Design review of a minibinder against UPF0235 protein GX563_11115

The target is UPF0235 protein GX563_11115 from Candidatus Bathyarchaeota, and the sequence used here may be a single domain of it. The site spans a lysine-bearing helix, the loop that follows it and the neighbouring strands.

Target sequence: MSIKETNSGVILSIFVKPNSAKFRIELDGDELVVYATEEPERGKVNKEIIKELTKLFHAPVDLVSGSTSKEKKLFIQGVGVQEVQRLLQK

Starting design, an 89-residue minibinder: SEELEDALLYLNRIGFIVVVEQDKEKVKKAIKEIEEMAKEVELSGEMREVIEKMLKVLEEIVEKGFTKEDIKELIRLLRRFIYLVYESN

Computed backbone of the complex, before any changes:
């Protein structure tokens, strides 16, 4: 549910917890929680998440919904669900 | 560098424009913005080669439309550029 395959990539549905000591991702059952280090100021958390996920997946990442919400959807281009799942377990 | 990472955020947006929006006018604007970015950001020779190939693909898209072959090639080039930015470090 948190990881959905599309024709051209993957949609990640995440819940964001800002102000964390370090950036990390937890998959808790079928829920994906992203701990971001930035303050929940407009755009800072989103920018951090996009940068960190671009680095993790070596693939273009864009925010498709939830710009002002803790519940966000991101589009990861050119990857499949198995690759995403494998990289999230690191 | 921060400049390279900011360039990636912009390039990620271009991927979205091509794959999802498929808006020819936004692609035309993106070509000009990439050309200006390439003048201002320090790029390695290999990074510059990837950017030049991306520009060619974007120009093909403007001229011929959004083919699956061109979209796939653009995504491959974007991933190559991302790899060069974060390579092994």
């Amino acid at each position: 549910m948190s990881i959905k395959e599309t024709n051209s990539g993957v949609i990640l549905s995440i819940f964001v917890k800002p102000n964390s000591a370090k950036f990390r991702i937890e998959l808790d059952g079928d829920e994906l929680v992203v701990y971001a280090t930035e303050e929940p100021e407009r755009g800072k958390v989103n920018k951090e998440i996009i940068k960190e996920l671009t680095k993790l997946f070596h693939a273009p990442v864009d925010l498709v919904s939830g710009s002002t919400s803790k519940e966000k959807k991101l589009f990861i281009q050119g990857v499949g669900v198995q690759e995403v799942q494998r990289l999230l377990q690191k | 560098s921060e400049e390279l990472e900011d360039a990636l955020l912009y390039l990620n947006r271009i991927g979205f424009i091509v794959v999802v929006e498929q808006d020819k006018e936004k692609v035309k604007k993106a070509i000009k913005e990439i050309e200006e970015m390439a003048k201002e950001v320090e790029l390695s020779g290999e990074m510059r080669e990837v950017i030049e190939k991306m520009l060619k693909v974007l120009e093909e898209i403007v001229e011929k439309g959004f083919t699956k072959e061109d979209i796939k090639e653009l995504i491959r080039l974007l991933r190559r550029f991302i790899y060069l930015v974060y390579e092994s470090n």

All structures and outcomes described here come from computation, and none has been measured in an experiment.

The binder meets the site with its first and fourth helices. Helix 1 runs from the target's Lys47 and Lys51, past Thr54 and Pro60, to the strand residues Asp62, Val64 and Phe75. Helix 4 covers the target loop from His58 to Pro60, reaching Gln77 on one side and Lys55 on the other. Each step makes one mutation in the incumbent, the best design so far, and is compared with it.

The first step is I82R, in helix 4, where Ile82 rests against the target's Thr54, His58, Ala59 and Pro60. The mutant scores far below the starting design and is set aside. No reliable pose emerges, so its contacts cannot be described. A long, charged side chain is probably hard to accommodate where a compact hydrophobic one fitted against the loop.

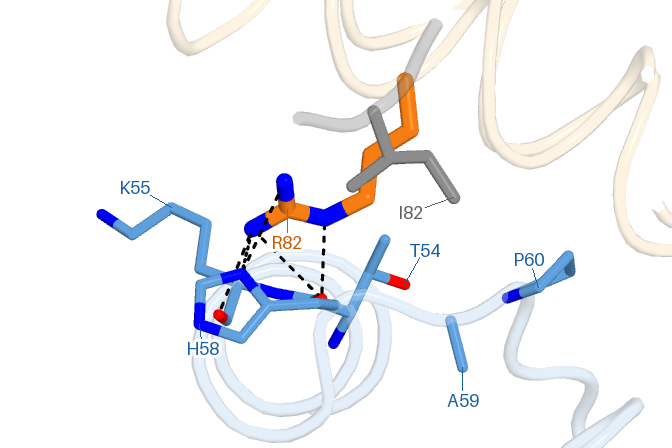
Close-up of I82R, with the old side chain in gray, the new one in orange and target residues Thr54, Lys55, His58, Ala59 and Pro60 in blue. Dashes in these pictures mark polar contacts in a single prediction; some don't hold up in repeat predictions, and the text doesn't count them.

I82Y replaces the same loop-facing isoleucine with an aromatic residue. Predicted affinity falls steeply, and Ile82 stays. The tyrosine leaves the loop to lie against the target's Lys51, Thr54 and Lys55, hydrogen bonding to the Lys51 backbone. Although some contacts appear elsewhere, the binder's Glu5 and Leu9 lose hold of Lys51. The ring seems too large for the isoleucine's niche.

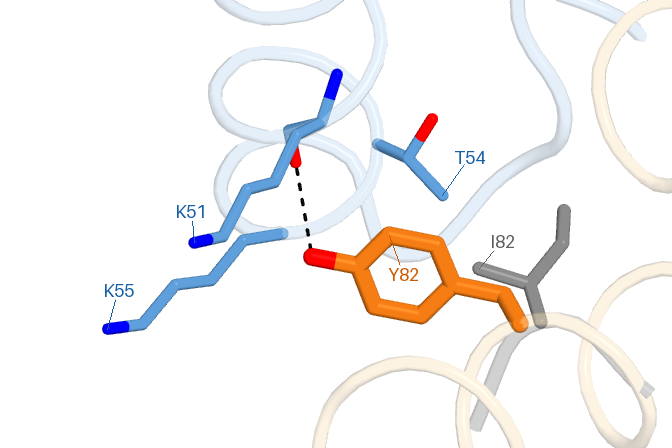
I82Y with target residues Lys51, Thr54 and Lys55, the old binder overlaid on the new pose.

Y86G removes the side chain of Tyr86, which leans on the target's Lys55 near the end of helix 4. The result scores far below the incumbent and is dropped. Glycine makes no lasting contact, and the binder's Arg79 and Tyr83 lose contacts with the target's Phe57 and His58, respectively. Lost packing and glycine's tendency to loosen a helix may both contribute.

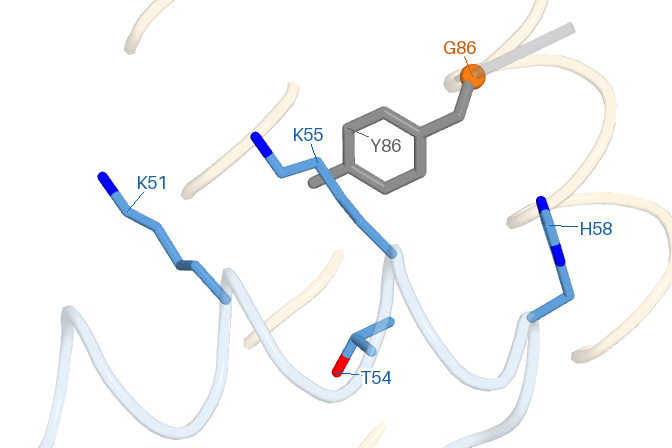
Y86G beside target residues Lys51, Thr54, Lys55 and His58.

In helix 1, E5Q neutralizes a glutamate that lies against the target's Lys51 and forms a salt bridge with it. Predicted affinity falls, so the incumbent stands. Gln5 still touches the lysine, but the salt bridge is gone. Because the two side chains are nearly the same size, the missing charge is the likely cause.

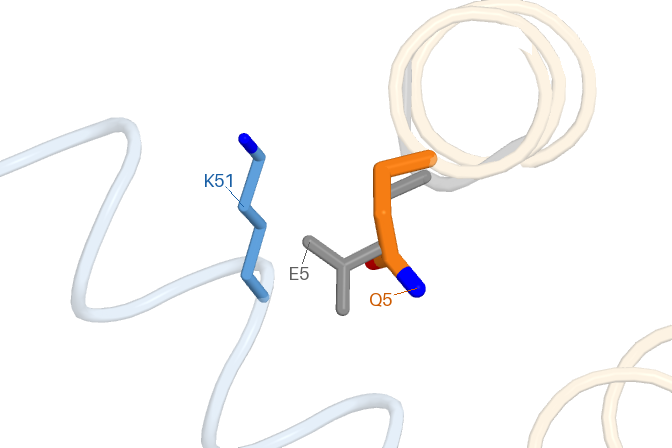
E5Q next to the target's Lys51.

I75H changes a helix 4 isoleucine that contacts the target's Gln77. The mutant scores about level with the incumbent and is not kept. His75 retains the contact and adds a hydrogen bond to Gln77, while the binder's Arg79 gives up contacts with the target's Phe57, Ala59 and Gly78. The gains and losses may cancel.

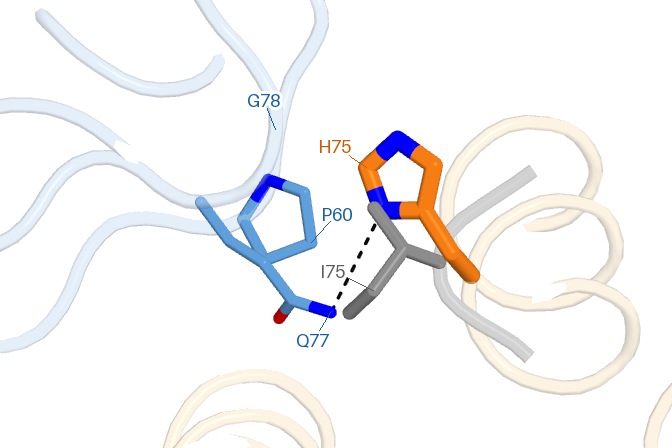
I75H with target residues Pro60, Gln77 and Gly78.

Y86F takes the hydroxyl off the tyrosine resting on the target's Lys55. Predicted affinity rises, and this design becomes the incumbent. Phe86 now lies against Lys51 and Thr54 as well as Lys55, and the binder's Phe16 and Val19 pick up the target's Phe75 and Gln77, respectively. Without its polar tip, the ring probably settles more easily among the hydrocarbon portions of the lysines and threonine.

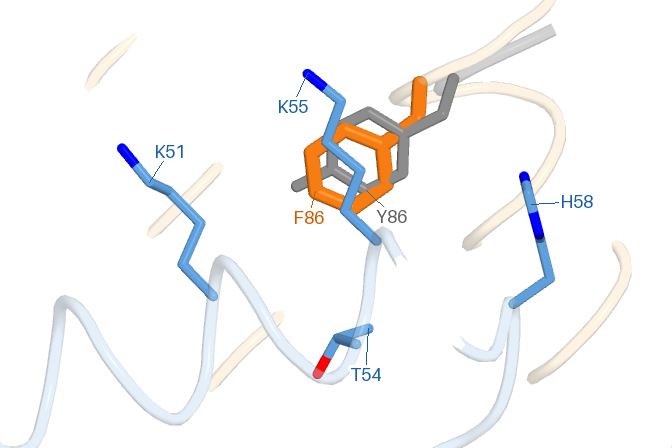
Y86F among target residues Lys51, Thr54, Lys55 and His58.

I75A trims the isoleucine beside the target's Gln77 to a methyl group. Predicted affinity is essentially unchanged, and Ile75 is retained. The alanine only grazes Gln77, while the binder's Arg79 gains a hydrogen bond to that residue's backbone. The isoleucine's packing appears to be either worth little or easily compensated.

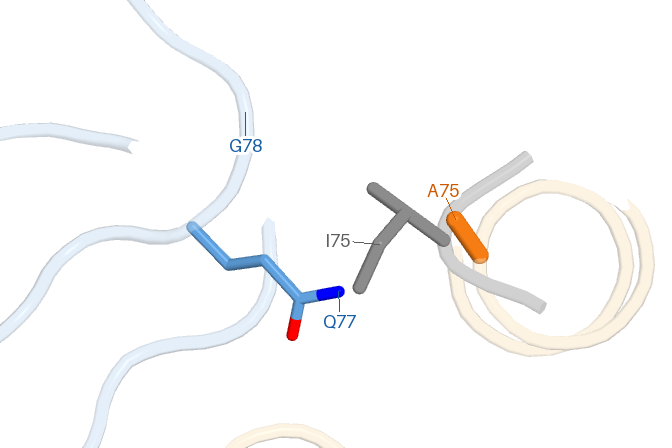
I75A near target residues Gln77 and Gly78.

The next step, L8R, alters a helix 1 leucine that touches the target's Thr54 in the incumbent. It scores far below that design and is discarded. Arg8 still reaches Thr54, but the binder loses the salt bridge from Glu5 to Lys51, the packing of Leu9 against Ile50 and the hydrogen bond from Asn12 to the Val61 backbone. A long cation near the target's lysines plausibly unsettles this whole stretch.

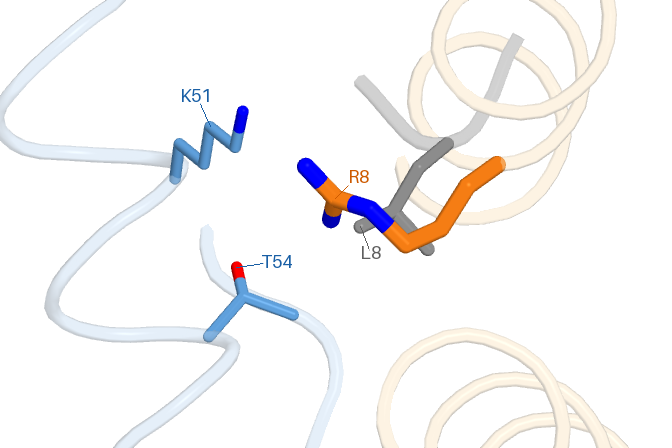
L8R with target residues Lys51 and Thr54.

D6Y puts an aromatic ring in place of the helix 1 aspartate that pairs with the target's Lys47. Predicted affinity falls sharply, and Asp6 remains. Tyr6 finds no stable partner, and the binder's Phe86 loses contact with the target's Lys51. The cost could come from the broken salt bridge, the bulky replacement or both, which this step cannot separate.

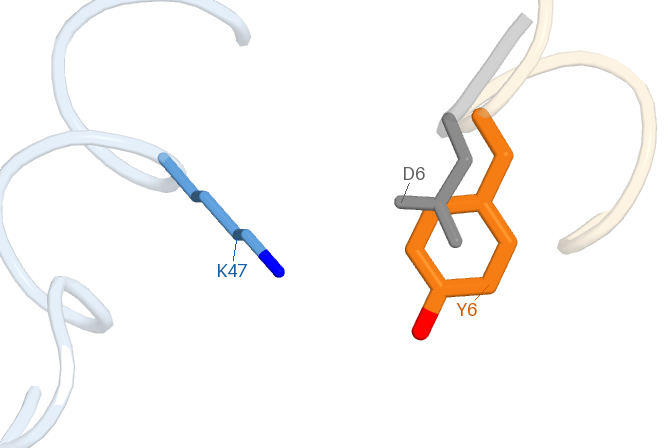
D6Y beside the target's Lys47.

E5D shortens the glutamate paired with the target's Lys51 by one methylene. The mutant scores above the incumbent and replaces it, carrying Y86F along. Asp5 keeps both the packing and the salt bridge, so the contacts do not explain the gain. One possibility is that a shorter side chain gives up less freedom in making the same charge pair.

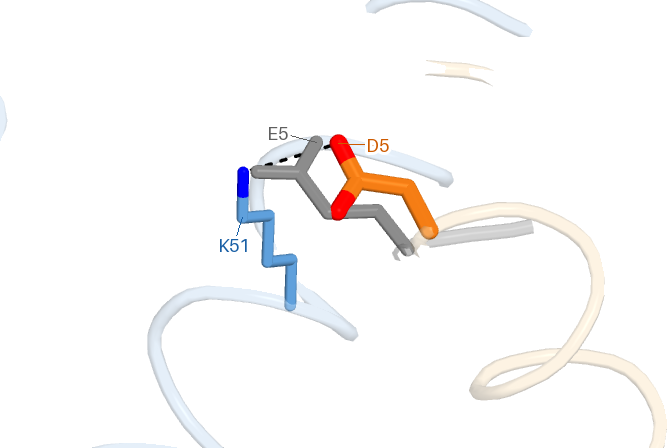
E5D next to the target's Lys51.

Y83D places an acid in helix 4, where Tyr83 has no persistent target contact in the incumbent. The two designs score about the same, and the mutation is left behind. Asp83 just brushes the target's His58, and the binder's Arg79 slips off the target's Ala59. Tolerance of so large a chemical change suggests a peripheral position.

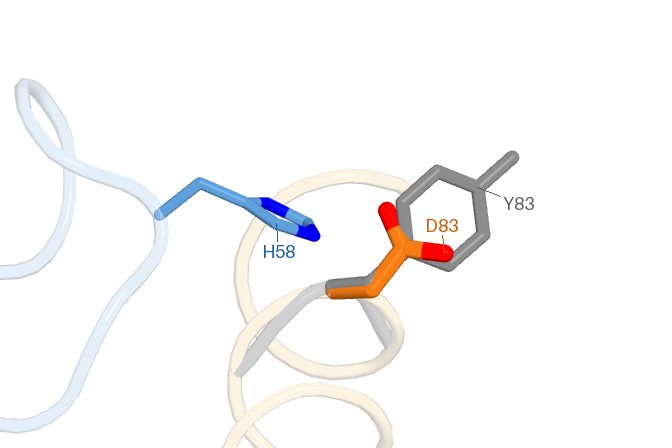
Y83D near the target's His58.

I75Y swaps the isoleucine against the target's Gln77 for a tyrosine. Predicted affinity rises, and the mutation joins E5D and Y86F in the incumbent. Tyr75 spreads over the target's Pro60, Gln77 and Gly78 and hydrogen bonds to the backbone of Gln77 and Gly78, while the binder's Arg79 releases Gly78. A broad ring with a hydroxyl at its far end probably offers a reach that isoleucine, histidine and alanine lack.

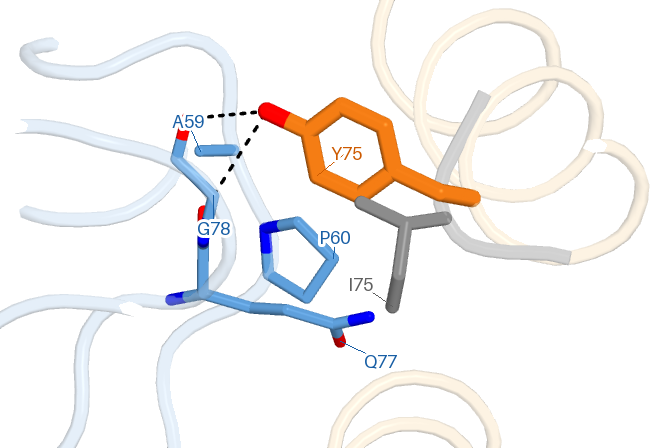
I75Y with target residues Ala59, Pro60, Gln77 and Gly78.

Y75R exchanges that tyrosine, seated on the target's Pro60, Gln77 and Gly78, for arginine. This design scores below the incumbent, which keeps Tyr75. Arg75 makes only glancing contact with Gln77, and the backbone hydrogen bonds at this position disappear. Length and hydrogen-bond donors are apparently not enough without the rigid ring to place them.

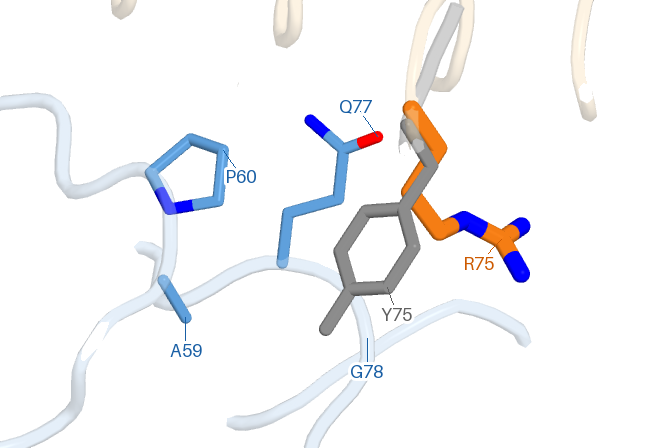
Y75R with target residues Ala59, Pro60, Gln77 and Gly78.

Back in helix 1, L9Y enlarges a leucine that sits against the target's Lys47 and Ile50. Predicted affinity falls, and Leu9 stays. Tyrosine touches the same residues, so the contacts leave the loss unexplained. The smaller aliphatic side chain may simply fit this face of the target helix better.

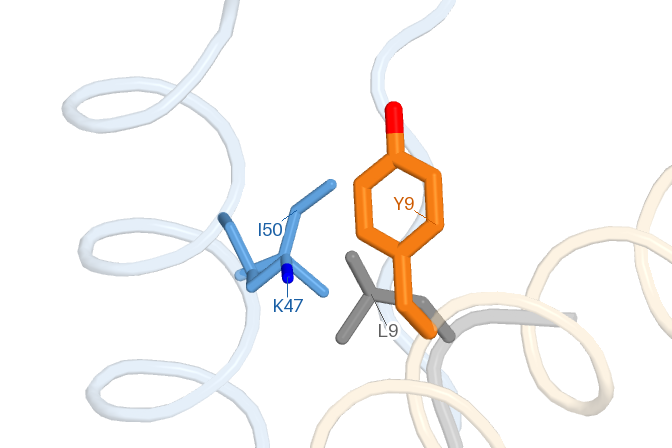
L9Y beside target residues Lys47 and Ile50.

D6H substitutes histidine for the aspartate bridging to the target's Lys47. Predicted affinity holds about steady, and the incumbent is unchanged. His6 has no lasting contact with the target, so the salt bridge seems dispensable here. The earlier cost of D6Y may therefore owe more to tyrosine itself, although that mutation was made in a different incumbent.

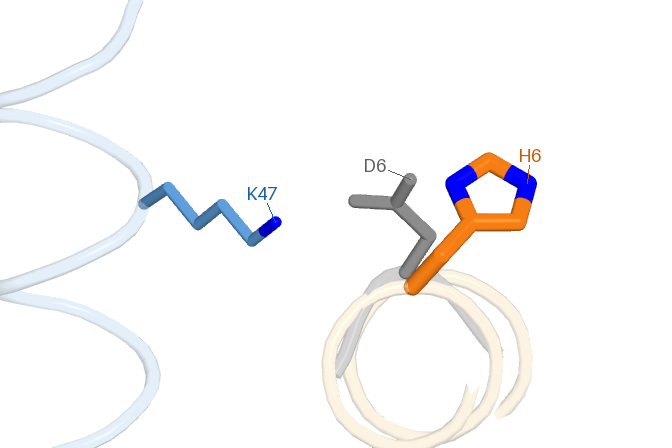
D6H beside the target's Lys47.

N12R changes a helix 1 asparagine that lies on the target's Pro60 and Val61 and hydrogen bonds to Thr54 and the Val61 backbone. The mutant scores far below the incumbent and is not adopted. Arg12 forms a salt bridge with the target's Asp62 but loses those hydrogen bonds, and the pose shifts. The binder's Asp5, Asp6 and Leu8 each lose a contact with the target helix. The short amide probably holds helix 1 in register, a role the new charge pair cannot fill.

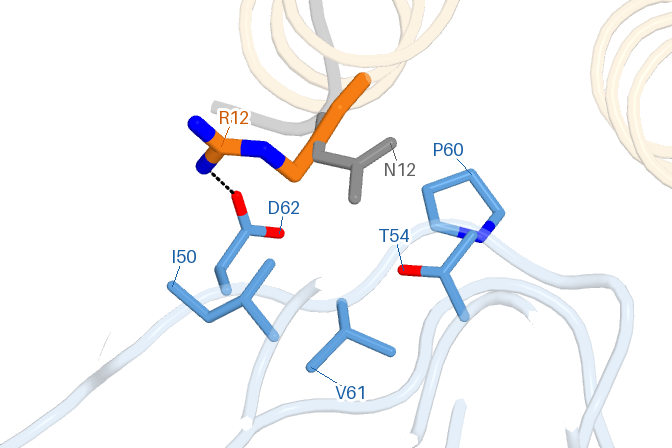
N12R among target residues Ile50, Thr54, Pro60, Val61 and Asp62.

L78A cuts back a helix 4 leucine that touches the target's Pro60. It scores on a par with the incumbent, and Leu78 is retained. Ala78 scarcely reaches the proline, and the binder's Tyr83 loses contact with the target's His58. The leucine may matter little because the binder's Asn12, Tyr75 and Ile82 also cover Pro60.

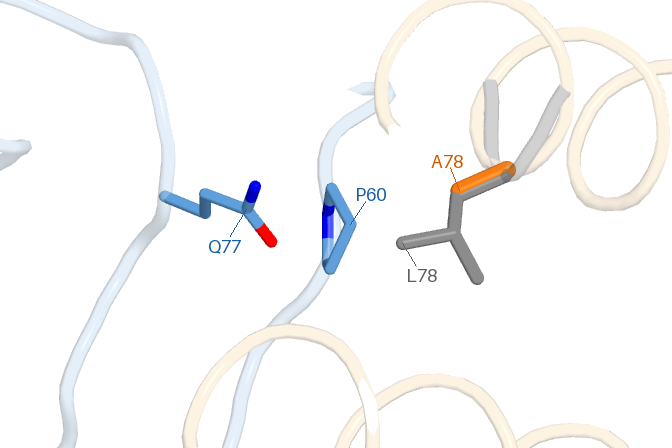
L78A near target residues Pro60 and Gln77.

The best design overall carries E5D, I75Y and Y86F. It scores far above the starting design, and its interface is predicted with confidence.

Final sequence: SEELDDALLYLNRIGFIVVVEQDKEKVKKAIKEIEEMAKEVELSGEMREVIEKMLKVLEEIVEKGFTKEDIKELYRLLRRFIYLVFESN

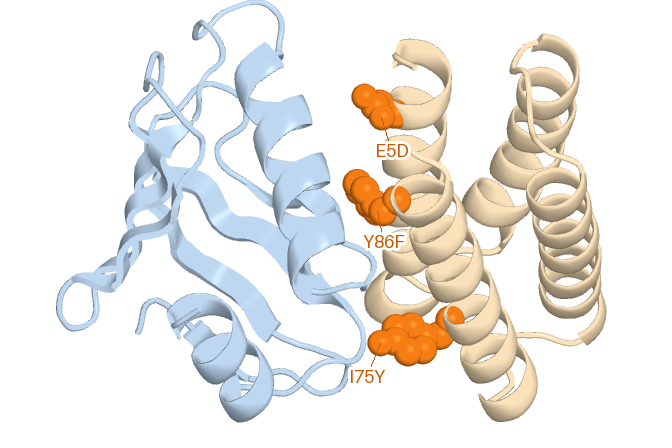
The whole final complex, with the target in pale blue, the binder in pale orange and the side chains that differ from the start as orange spheres.

On binder helix 1, the predictions favor asparagine at position 12 for its hydrogen bonds to the target's Thr54 and Val61 backbone, and leucines at 8 and 9 against the target helix. They also favor an acid at 5, preferably aspartate, opposite the target's Lys51. The binder's Arg13, Phe16, Val19 and Val20 cover the target strands, but their importance is untested.

On helix 4, the predictions favor isoleucine at 82 against the target loop, phenylalanine at 86 across the target's Lys51, Thr54 and Lys55, and tyrosine at 75 reaching the backbone of the target's Gln77 and Gly78. Binder positions 78 and 83 look more forgiving, and position 6 tolerates histidine, though not tyrosine. The predictions weigh against arginine at 8, 12, 75 or 82, tyrosine at 9 or 82, a neutral amide at 5 and glycine at 86.